The target was an N-acetyltransferase domain-containing protein from Intrasporangiaceae.

Target sequence: MPSESQPLVTPIGPDDREWVANILVQEWTSTAVARRGELVEAAGLPGYVARLGGRPVGLVLVDVRDREYEVVAISTTAQRRGIGRALMERCFAEARATACRRVWLVTTNNNIAAIAFYQHVGMDLQALHRHAVRMSRSLKPTIPLRGATGVAIDHELEFELLLPS

Starting nanobody, numbered sequentially along the chain: QVQLVESGGGLVQPGGSLRLSCAASGIEFRYAAAGWYRQAPGKQRELVARSFPNLPPYYADSVKGRFTISRDNDKSTVYLQMNSLKPEDTAVYYCNIREPLFGNGFGDESWGQGTQVTVSS

In silico complex, binder last:
């Protein structure tokens, strides 16, 4: 009667790696992610795949250093925010279970939908890194100068969820 | 605010060709990722090809060598040239425009209404 399809979120396994690499290329033009003055090869990072009916529909890739749980990349191929929320909630649960101090991530100033999304899942703006995209672009020259609304892509916004205990 | 108008669909025989067009307004098209998806009856919508502003395009394996995506930034238009068409290419084809994704961005995206392509003898 009620027909609410729920995604199954599981850790990335060896059989997922080709799909993960393809999604990174489709969405970010390469398997490398640039942020905070660092270029990170993301295709081999741990994370989660979301599935609907066995078909992969989203991914999240993470990097944990010094009890800081970073979401390096998140992508959904379905149009619904419910997939993104499920992926983030799984990350929050893992970060809590492994005693991380926070979950954090960076997005850019042109990504208005992402800025809204991260706040809706409970994250807060920790910092504005003015002009930080200039360094990221020097590391990954494929980052365009402007977004599709004509807004310059120039700043990095850092979001976090602080974890008690 | 963003408006996408597709055209160029139709009925064609196997082995034939069609050219789809999608004119965009309300965006800075030259900075957008512009692509074509298709959805056959009873199937999921799938990415066929995507044009990036200054990078080589992406093609699904099923269309490589037969389809060519191109863009005209001055006309804010993306094209899909479809050659050597097969019955399995029959679908509604949708234009998609999205923000470039960098870092942890979810791309804002817009969709056209779709144009039918039917490959049938």
């Amino acid at each position: 009667m009620p027909s609410e399809s729920q995604p199954l979120v599981t850790p990335i396994g060896p059989d997922d790696r080709e799909w993960v690499a393809n999604i990174l290329v489709q969405e970010w033009t390469s398997t490398a992610v640039a942020r905070r003055g660092e270029l990170v090869e993301a295709a081999g990072l741990p994370g989660y795949v979301a599935r609907l009916g066995g078909r992969p529909v989203g991914l999240v890739l993470v990097d944990v250093r010094d009890r800081e749980y970073e979401v390096v990349a998140i992508s959904t191929t379905a149009q619904r925010r419910g997939i993104g929320r499920a992926l983030m909630e799984r990350c929050f649960a893992e970060a809590r279970a492994t005693a991380c101090r926070r979950v954090w991530l960076v997005t850019t100033n042109n990504n208005i939908a992402a800025i809204a999304f991260y706040q809706h899942v409970g994250m807060d703006l920790q910092a504005l890194h003015r002009h930080a995209v200039r360094m990221s672009r020097s590391l990954k020259p494929t980052i365009p100068l402007r977004g599709a609304t004509g807004v310059a892509i120039d700043h990095e916004l850092e979001f976090e969820l602080l974890l008690p205990s | 605010q963003v408006q996408l108008v597709e055209s160029g669909g139709g009925l064609v025989q196997p082995g034939g060709s069609l050219r789809l067009s999608c004119a965009a307004s309300g965006i800075e098209f030259r900075y957008a990722a512009a692509g074509w998806y298709r959805q056959a009856p009873g199937k999921q919508r799938e990415l066929v090809a995507r044009s990036f502003p200054n990078l080589p395009p992406y093609y699904a394996d099923s269309v490589k060598g037969r389809f060519t995506i191109s863009r005209d930034n001055d006309k804010s238009t993306v094209y899909l040239q479809m050659n050597s068409l097969k019955p399995e290419d029959t679908a509604v084809y949708y234009c998609n425009i999205r923000e470039p994704l960098f870092g942890n961005g979810f791309g804002d995206e817009s969709w056209g209404q779709g144009t039918q392509v039917t490959v049938s003898s």

All structures and binding outcomes here were predicted by computer, and none was measured.

The variant with R98→D and G103→W, both in CDR3, was predicted to bind far less tightly than the starting design. R98 had formed a salt bridge with target E27, and the G103 backbone had hydrogen-bonded to target W28. No reliable pose emerged, so charge repulsion from aspartate and crowding by tryptophan remained only possible explanations.

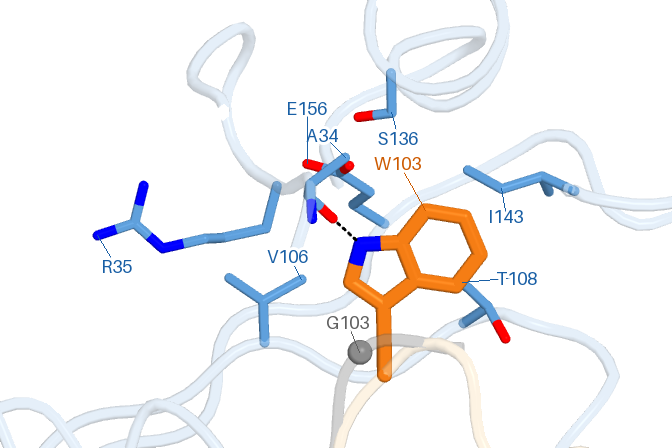
G103→W is shown near target A34, R35, V106 and T108, with the old residue gray, the new one orange and the target blue. Here and below, any dashes link polar atoms that lie close in one sampled model; the text follows the consensus of the predictions, so the two can differ.

With G103→N alone, predicted binding went up. In place of glycine's backbone bond to target W28, asparagine hydrogen-bonded to the backbone of target A34, packed against T108 and used its own backbone to bond with T107. A small polar side chain apparently reached a partner that glycine could not. This variant became the baseline.

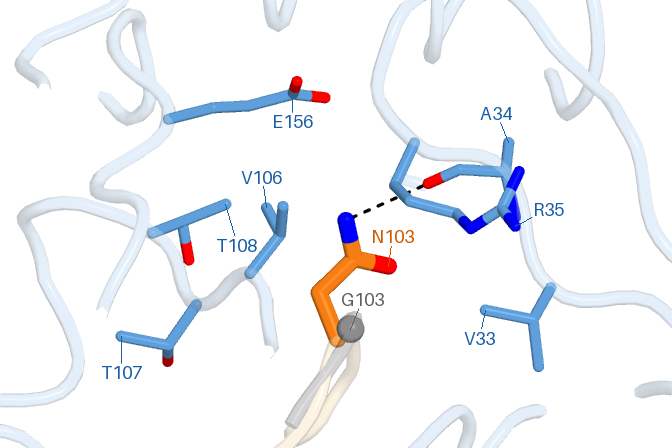
G103→N is shown with target A34, T107 and T108.

Given R98→Y and F102→P in CDR3, the binder was expected to bind far worse. R98 had paired with target E27, while F102 had rested against target W28, I143 and P144 and made a backbone bond to N111. Tyrosine lacks the charge and proline restricts the backbone, but without a dependable pose neither could be singled out.

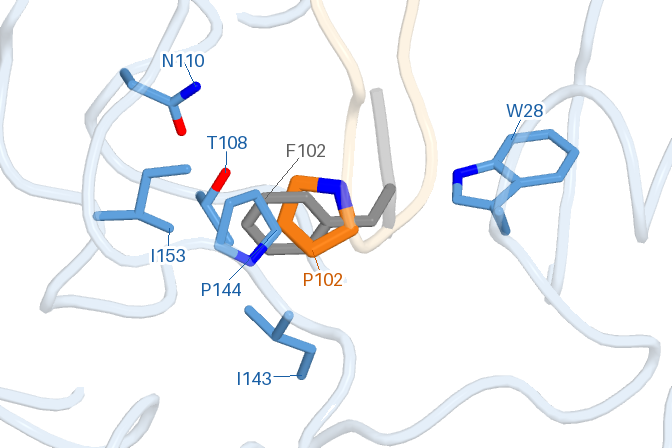
F102→P is shown with target W28, I143 and P144.

The CDR3 swaps N103→I and F106→M destabilized the modelled complex. Isoleucine touched target V106 and T108 but lost the hydrogen bonds to A34 and T107. Methionine kept phenylalanine's contacts with target A114 and F117 but not I74. Either loss could have mattered.

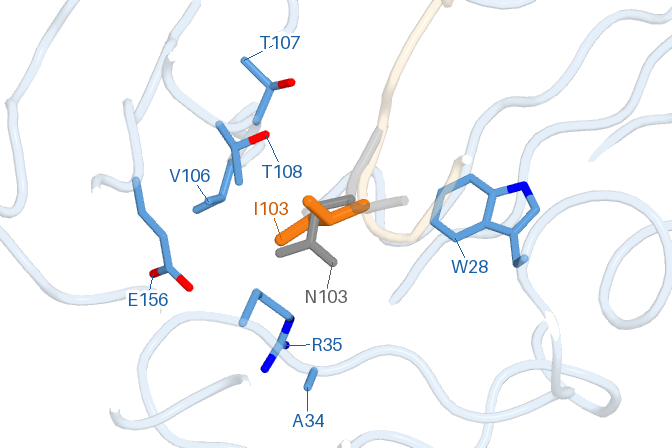
N103→I is shown with target A34, V106, T107 and T108.

The variant with N103→F and D108→K in CDR3 suffered a large loss of predicted affinity. The binder adopted a different pose, with F103 leaving target A34 for the region around I74, T76 and F117. Binder D108 had hydrogen-bonded to the backbone of target I112 and A113, whereas lysine lay against Q26. Added bulk or reversed charge may have disfavored the original fit.

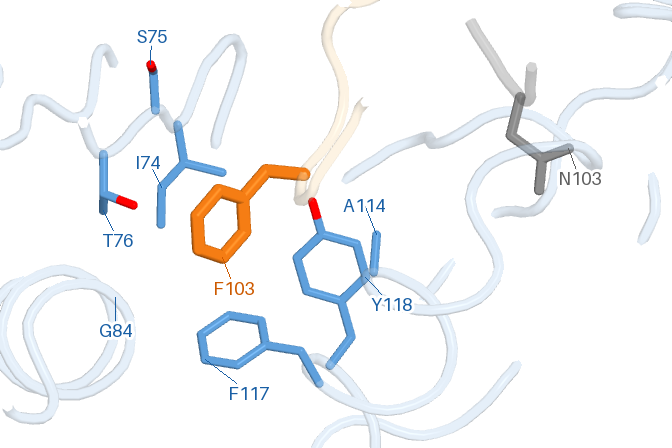
N103→F is shown with target I74, T76 and F117, the old binder overlaid on the new pose.

The complex carrying P100→M and F102→I in CDR3 was computed to be tighter than the baseline. Methionine retained proline's contact with target P144. Isoleucine kept I143, traded packing on W28 and P144 for T108 and I153, and moved its backbone bond from N111 to W28. A branched aliphatic group may have suited this largely nonpolar patch, or removing proline may have relaxed the loop. Both swaps entered the baseline.

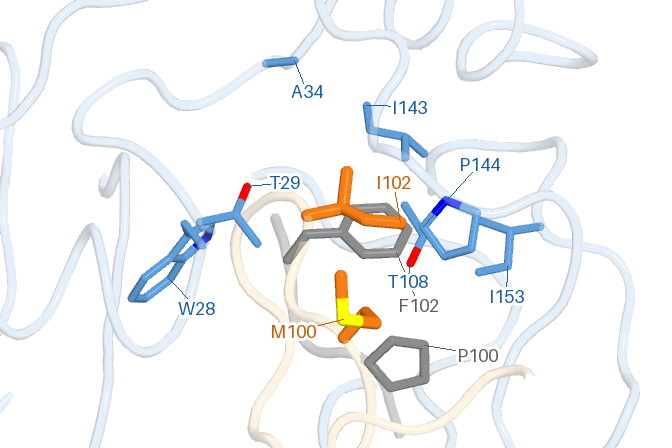
P100→M and F102→I are shown with target W28, T108, I143, P144 and I153.

When F52→V and Y58→F were made in CDR2, predicted binding went down. F52 had covered target Q26 and T29, but the shorter valine only grazed T29. Phenylalanine at 58 lost tyrosine's hydrogen bond to target Q26 and most of its packing there, suggesting that the pair left Q26 poorly covered.

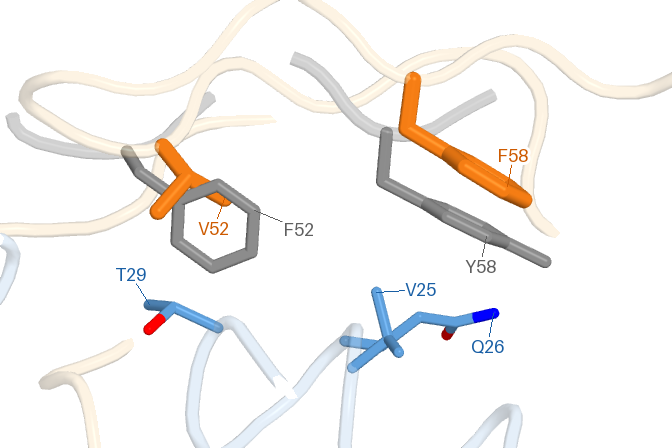
F52→V and Y58→F are shown with target Q26 and T29.

A binder given N103→L and F106→Y in CDR3 was likely, by prediction, to bind far worse. Leucine packed widely but could not reproduce asparagine's hydrogen bonds to target E156 and the A34 backbone. Tyrosine kept only target T76 and F117 from a site that had also included I74, G84, A114 and Y118. Both swaps plausibly mismatched their surroundings, one removing polarity and the other adding it.

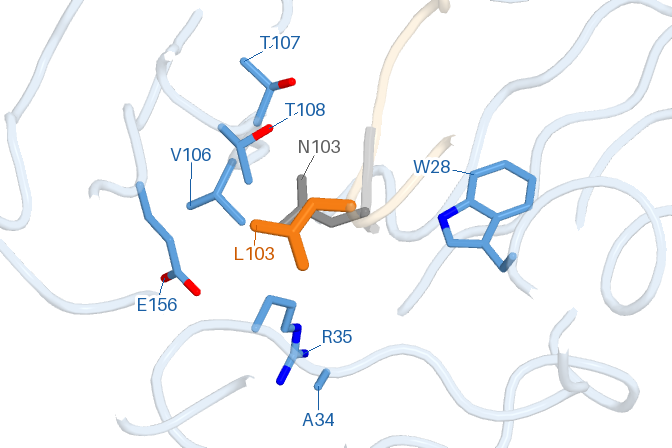
N103→L is shown with target A34, V106, T107 and E156.

The effect of I27→P and E28→D in CDR1 was a less stable predicted complex. Proline, like isoleucine, scarcely reached target A148. Aspartate preserved the backbone bond to A148 but lost glutamate's packing on target A148 and G150, perhaps because it is one carbon shorter. Binder N103 also lost its bond to target A34.

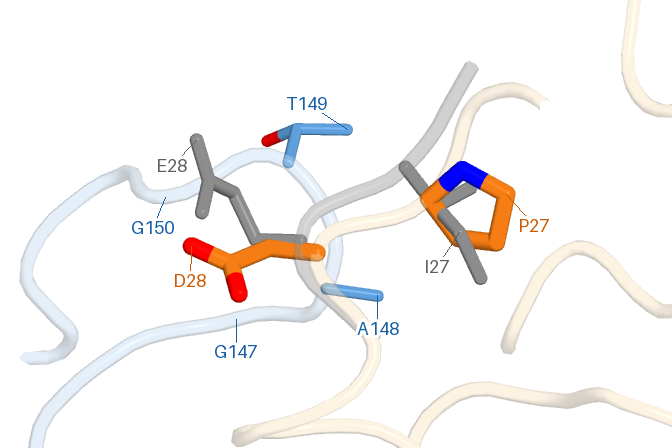
I27→P and E28→D are shown with target A148 and G150.

The CDR3 variant F106→I had about the same predicted affinity as the baseline. Isoleucine gave up target T76, G84 and Y118, but held I74, A114 and F117 and added a backbone bond to N111. An aromatic ring therefore seemed unnecessary for filling this hydrophobic site. The baseline kept phenylalanine.

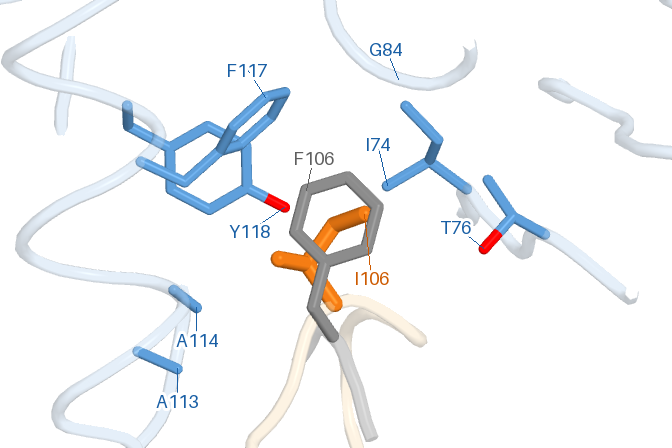
F106→I is shown with target I74, A114 and F117.

With F52→V in CDR2 and R98→K in CDR3, the modelled complex was far weaker than the baseline. Valine again lost most of the packing on target Q26 and T29, and binder L47 and Y58 lost interactions with Q26. Lysine formed a salt bridge with target E27, which arginine only brushed in this baseline. That bridge did not rescue the variant, and the contacts did not fully explain so large a drop.

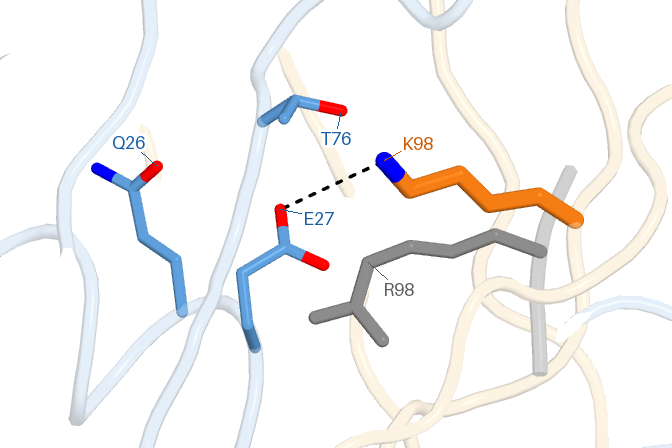
R98→K is shown with target Q26 and E27.

Making F52→R in CDR2 and N103→G in CDR3 lowered predicted binding. Arginine replaced the ring's packing with hydrogen bonds to the backbone of target V25 and Q26. Glycine kept the backbone bond to target W28 but lost the bonds to A34 and E156. Since this undid an earlier favorable swap, the decline could not be assigned to arginine alone.

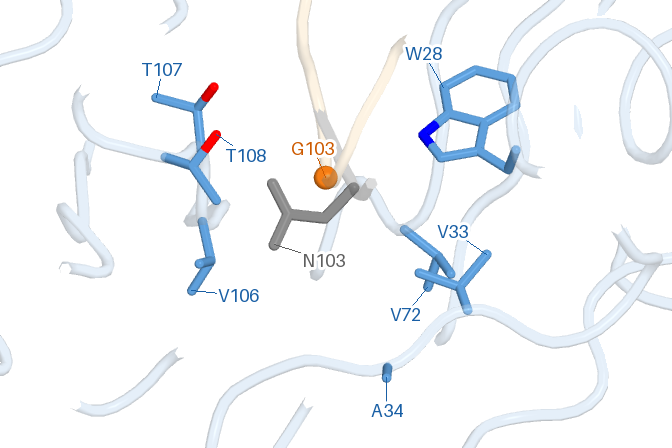
N103→G is shown with target W28, A34, V106 and T107.

Given only Y58→F in CDR2, the binder was expected to bind about as well as before. The ring still lay against target Q26, so the missing hydrogen bond appeared dispensable. This pointed to F52→V as the likelier cause of the earlier loss when the two were combined. The baseline was unchanged.

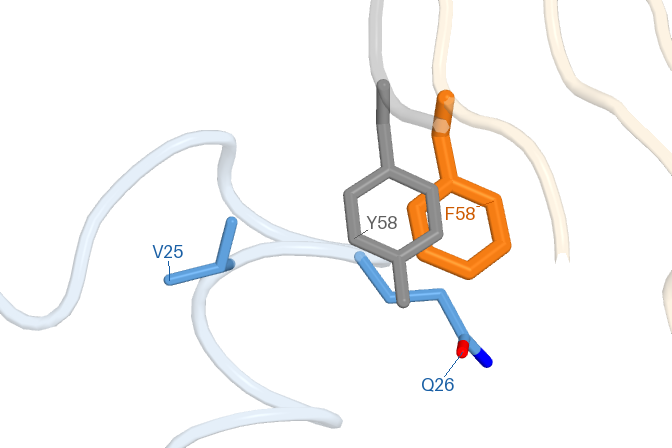
Y58→F is shown with target V25 and Q26.

Together, F52→S in CDR2 and L101→R in CDR3 destabilized the predicted complex. Serine made no lasting contact with the target. Arginine kept leucine's packing on target E27 and W28 and added a salt bridge and a backbone bond to E27. These additions apparently could not offset losing the ring over Q26 and T29, although arginine may have carried its own cost.

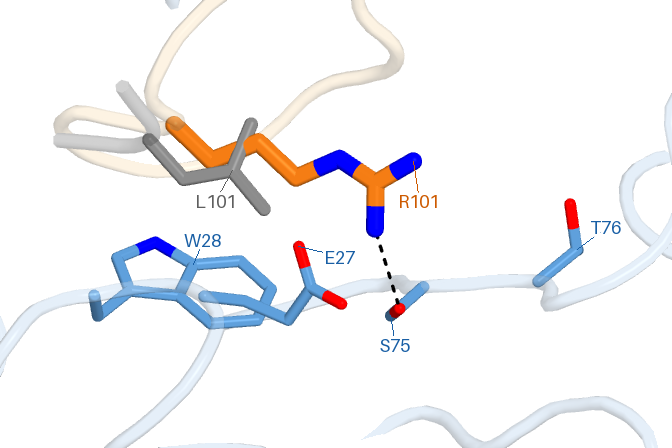
L101→R is shown with target E27 and W28.

The variant with L55→V and Y58→W in CDR2 gained predicted affinity. Valine kept leucine's contacts with target T29 and T142, and tryptophan packed on Q26 without tyrosine's hydrogen bond. Binder F106 also gained a backbone bond to target A114. The broader ring may have covered Q26 better, but the contacts did not separate the two swaps. Both joined the baseline.

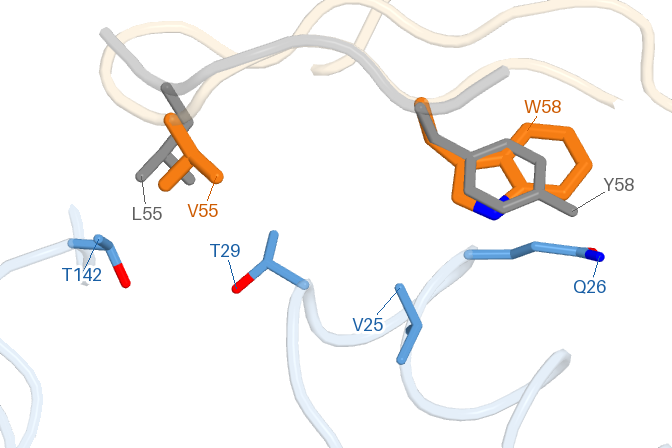
L55→V and Y58→W are shown with target Q26, T29 and T142.

The complex with I102→L and N104→L in CDR3 was predicted to be far weaker than the baseline. Leucine at 102 kept target I143 and I153 while exchanging T108 for P144. The change at 104 was more drastic: asparagine had hydrogen-bonded to the backbone of target V71, V72, A73, I74 and V106, and leucine occupied that site without those bonds. Burying backbone groups without polar partners was the likelier cause of the loss.

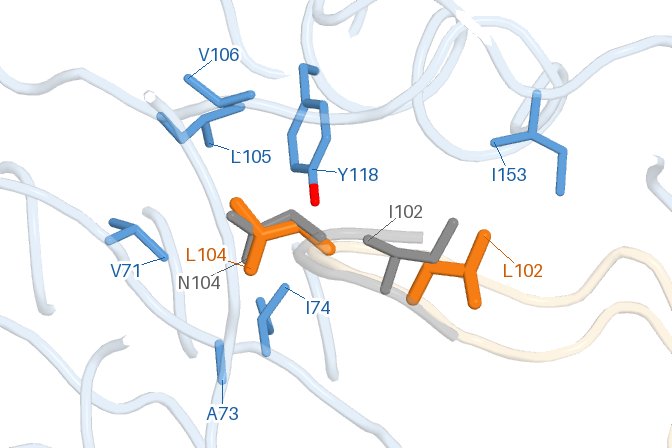
I102→L and N104→L are shown with target V71, A73, I74, V106 and I153.

When F52→K and N54→L were made in CDR2, computed binding fell. Like arginine before it, lysine bonded to the backbone of target V25 and Q26 but lost the packing on Q26 and T29. Asparagine had rested against target T142, whereas leucine only skimmed P141 and T142. Looser packing at either position could have contributed.

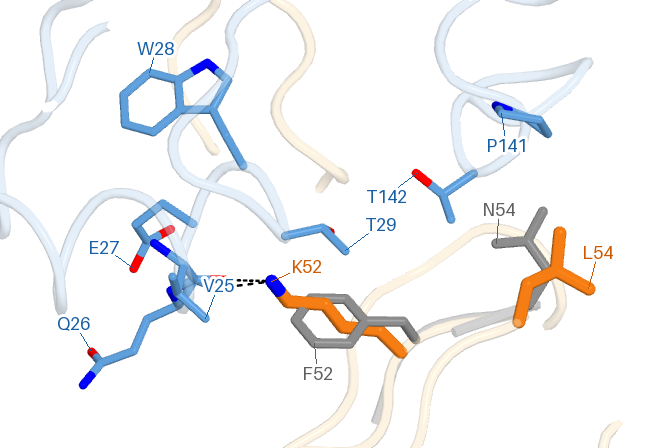
F52→K and N54→L are shown with target V25, Q26, T29 and T142.

The best design carried L55→V, Y58→W, P100→M, F102→I and G103→N. It had a confidently modelled interface and was predicted to bind far better than the starting nanobody.

Final sequence: QVQLVESGGGLVQPGGSLRLSCAASGIEFRYAAAGWYRQAPGKQRELVARSFPNVPPWYADSVKGRFTISRDNDKSTVYLQMNSLKPEDTAVYYCNIREMLINNGFGDESWGQGTQVTVSS

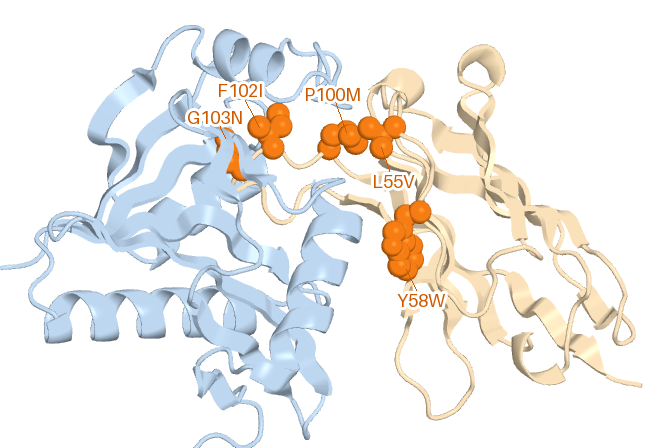
The final complex is shown with the target pale blue, the binder pale orange and the changed side chains as orange spheres.

The predictions favored a CDR3 that combined compact polar residues with hydrophobic neighbors. Binder N103 and N104 supplied hydrogen bonds to the target backbone, at A34 and at V71–I74 and V106 respectively, and G103→N was the only gain isolated to one swap. Around them, M100 met target P144, L101 met E27 and W28, and I102 met I143 and I153. Binder position 106 accepted phenylalanine or isoleucine against target I74, A114 and F117. In CDR2, the favored arrangement was F52 over target Q26 and T29, V55 beside T29 and T142, and an aromatic ring at 58, with no need for a hydroxyl. Binder E28 lay along target A148 and G150, and R50 and R98 paired with target E27.

The predictions argued against hydrophobic replacements at binder positions 103 and 104, small or charged residues at 52, and replacing R98, although each of these was tested only alongside another swap. New salt bridges did not rescue variants that had lost the ring at 52, so the modelled target favored keeping that packing and the backbone hydrogen bonds intact.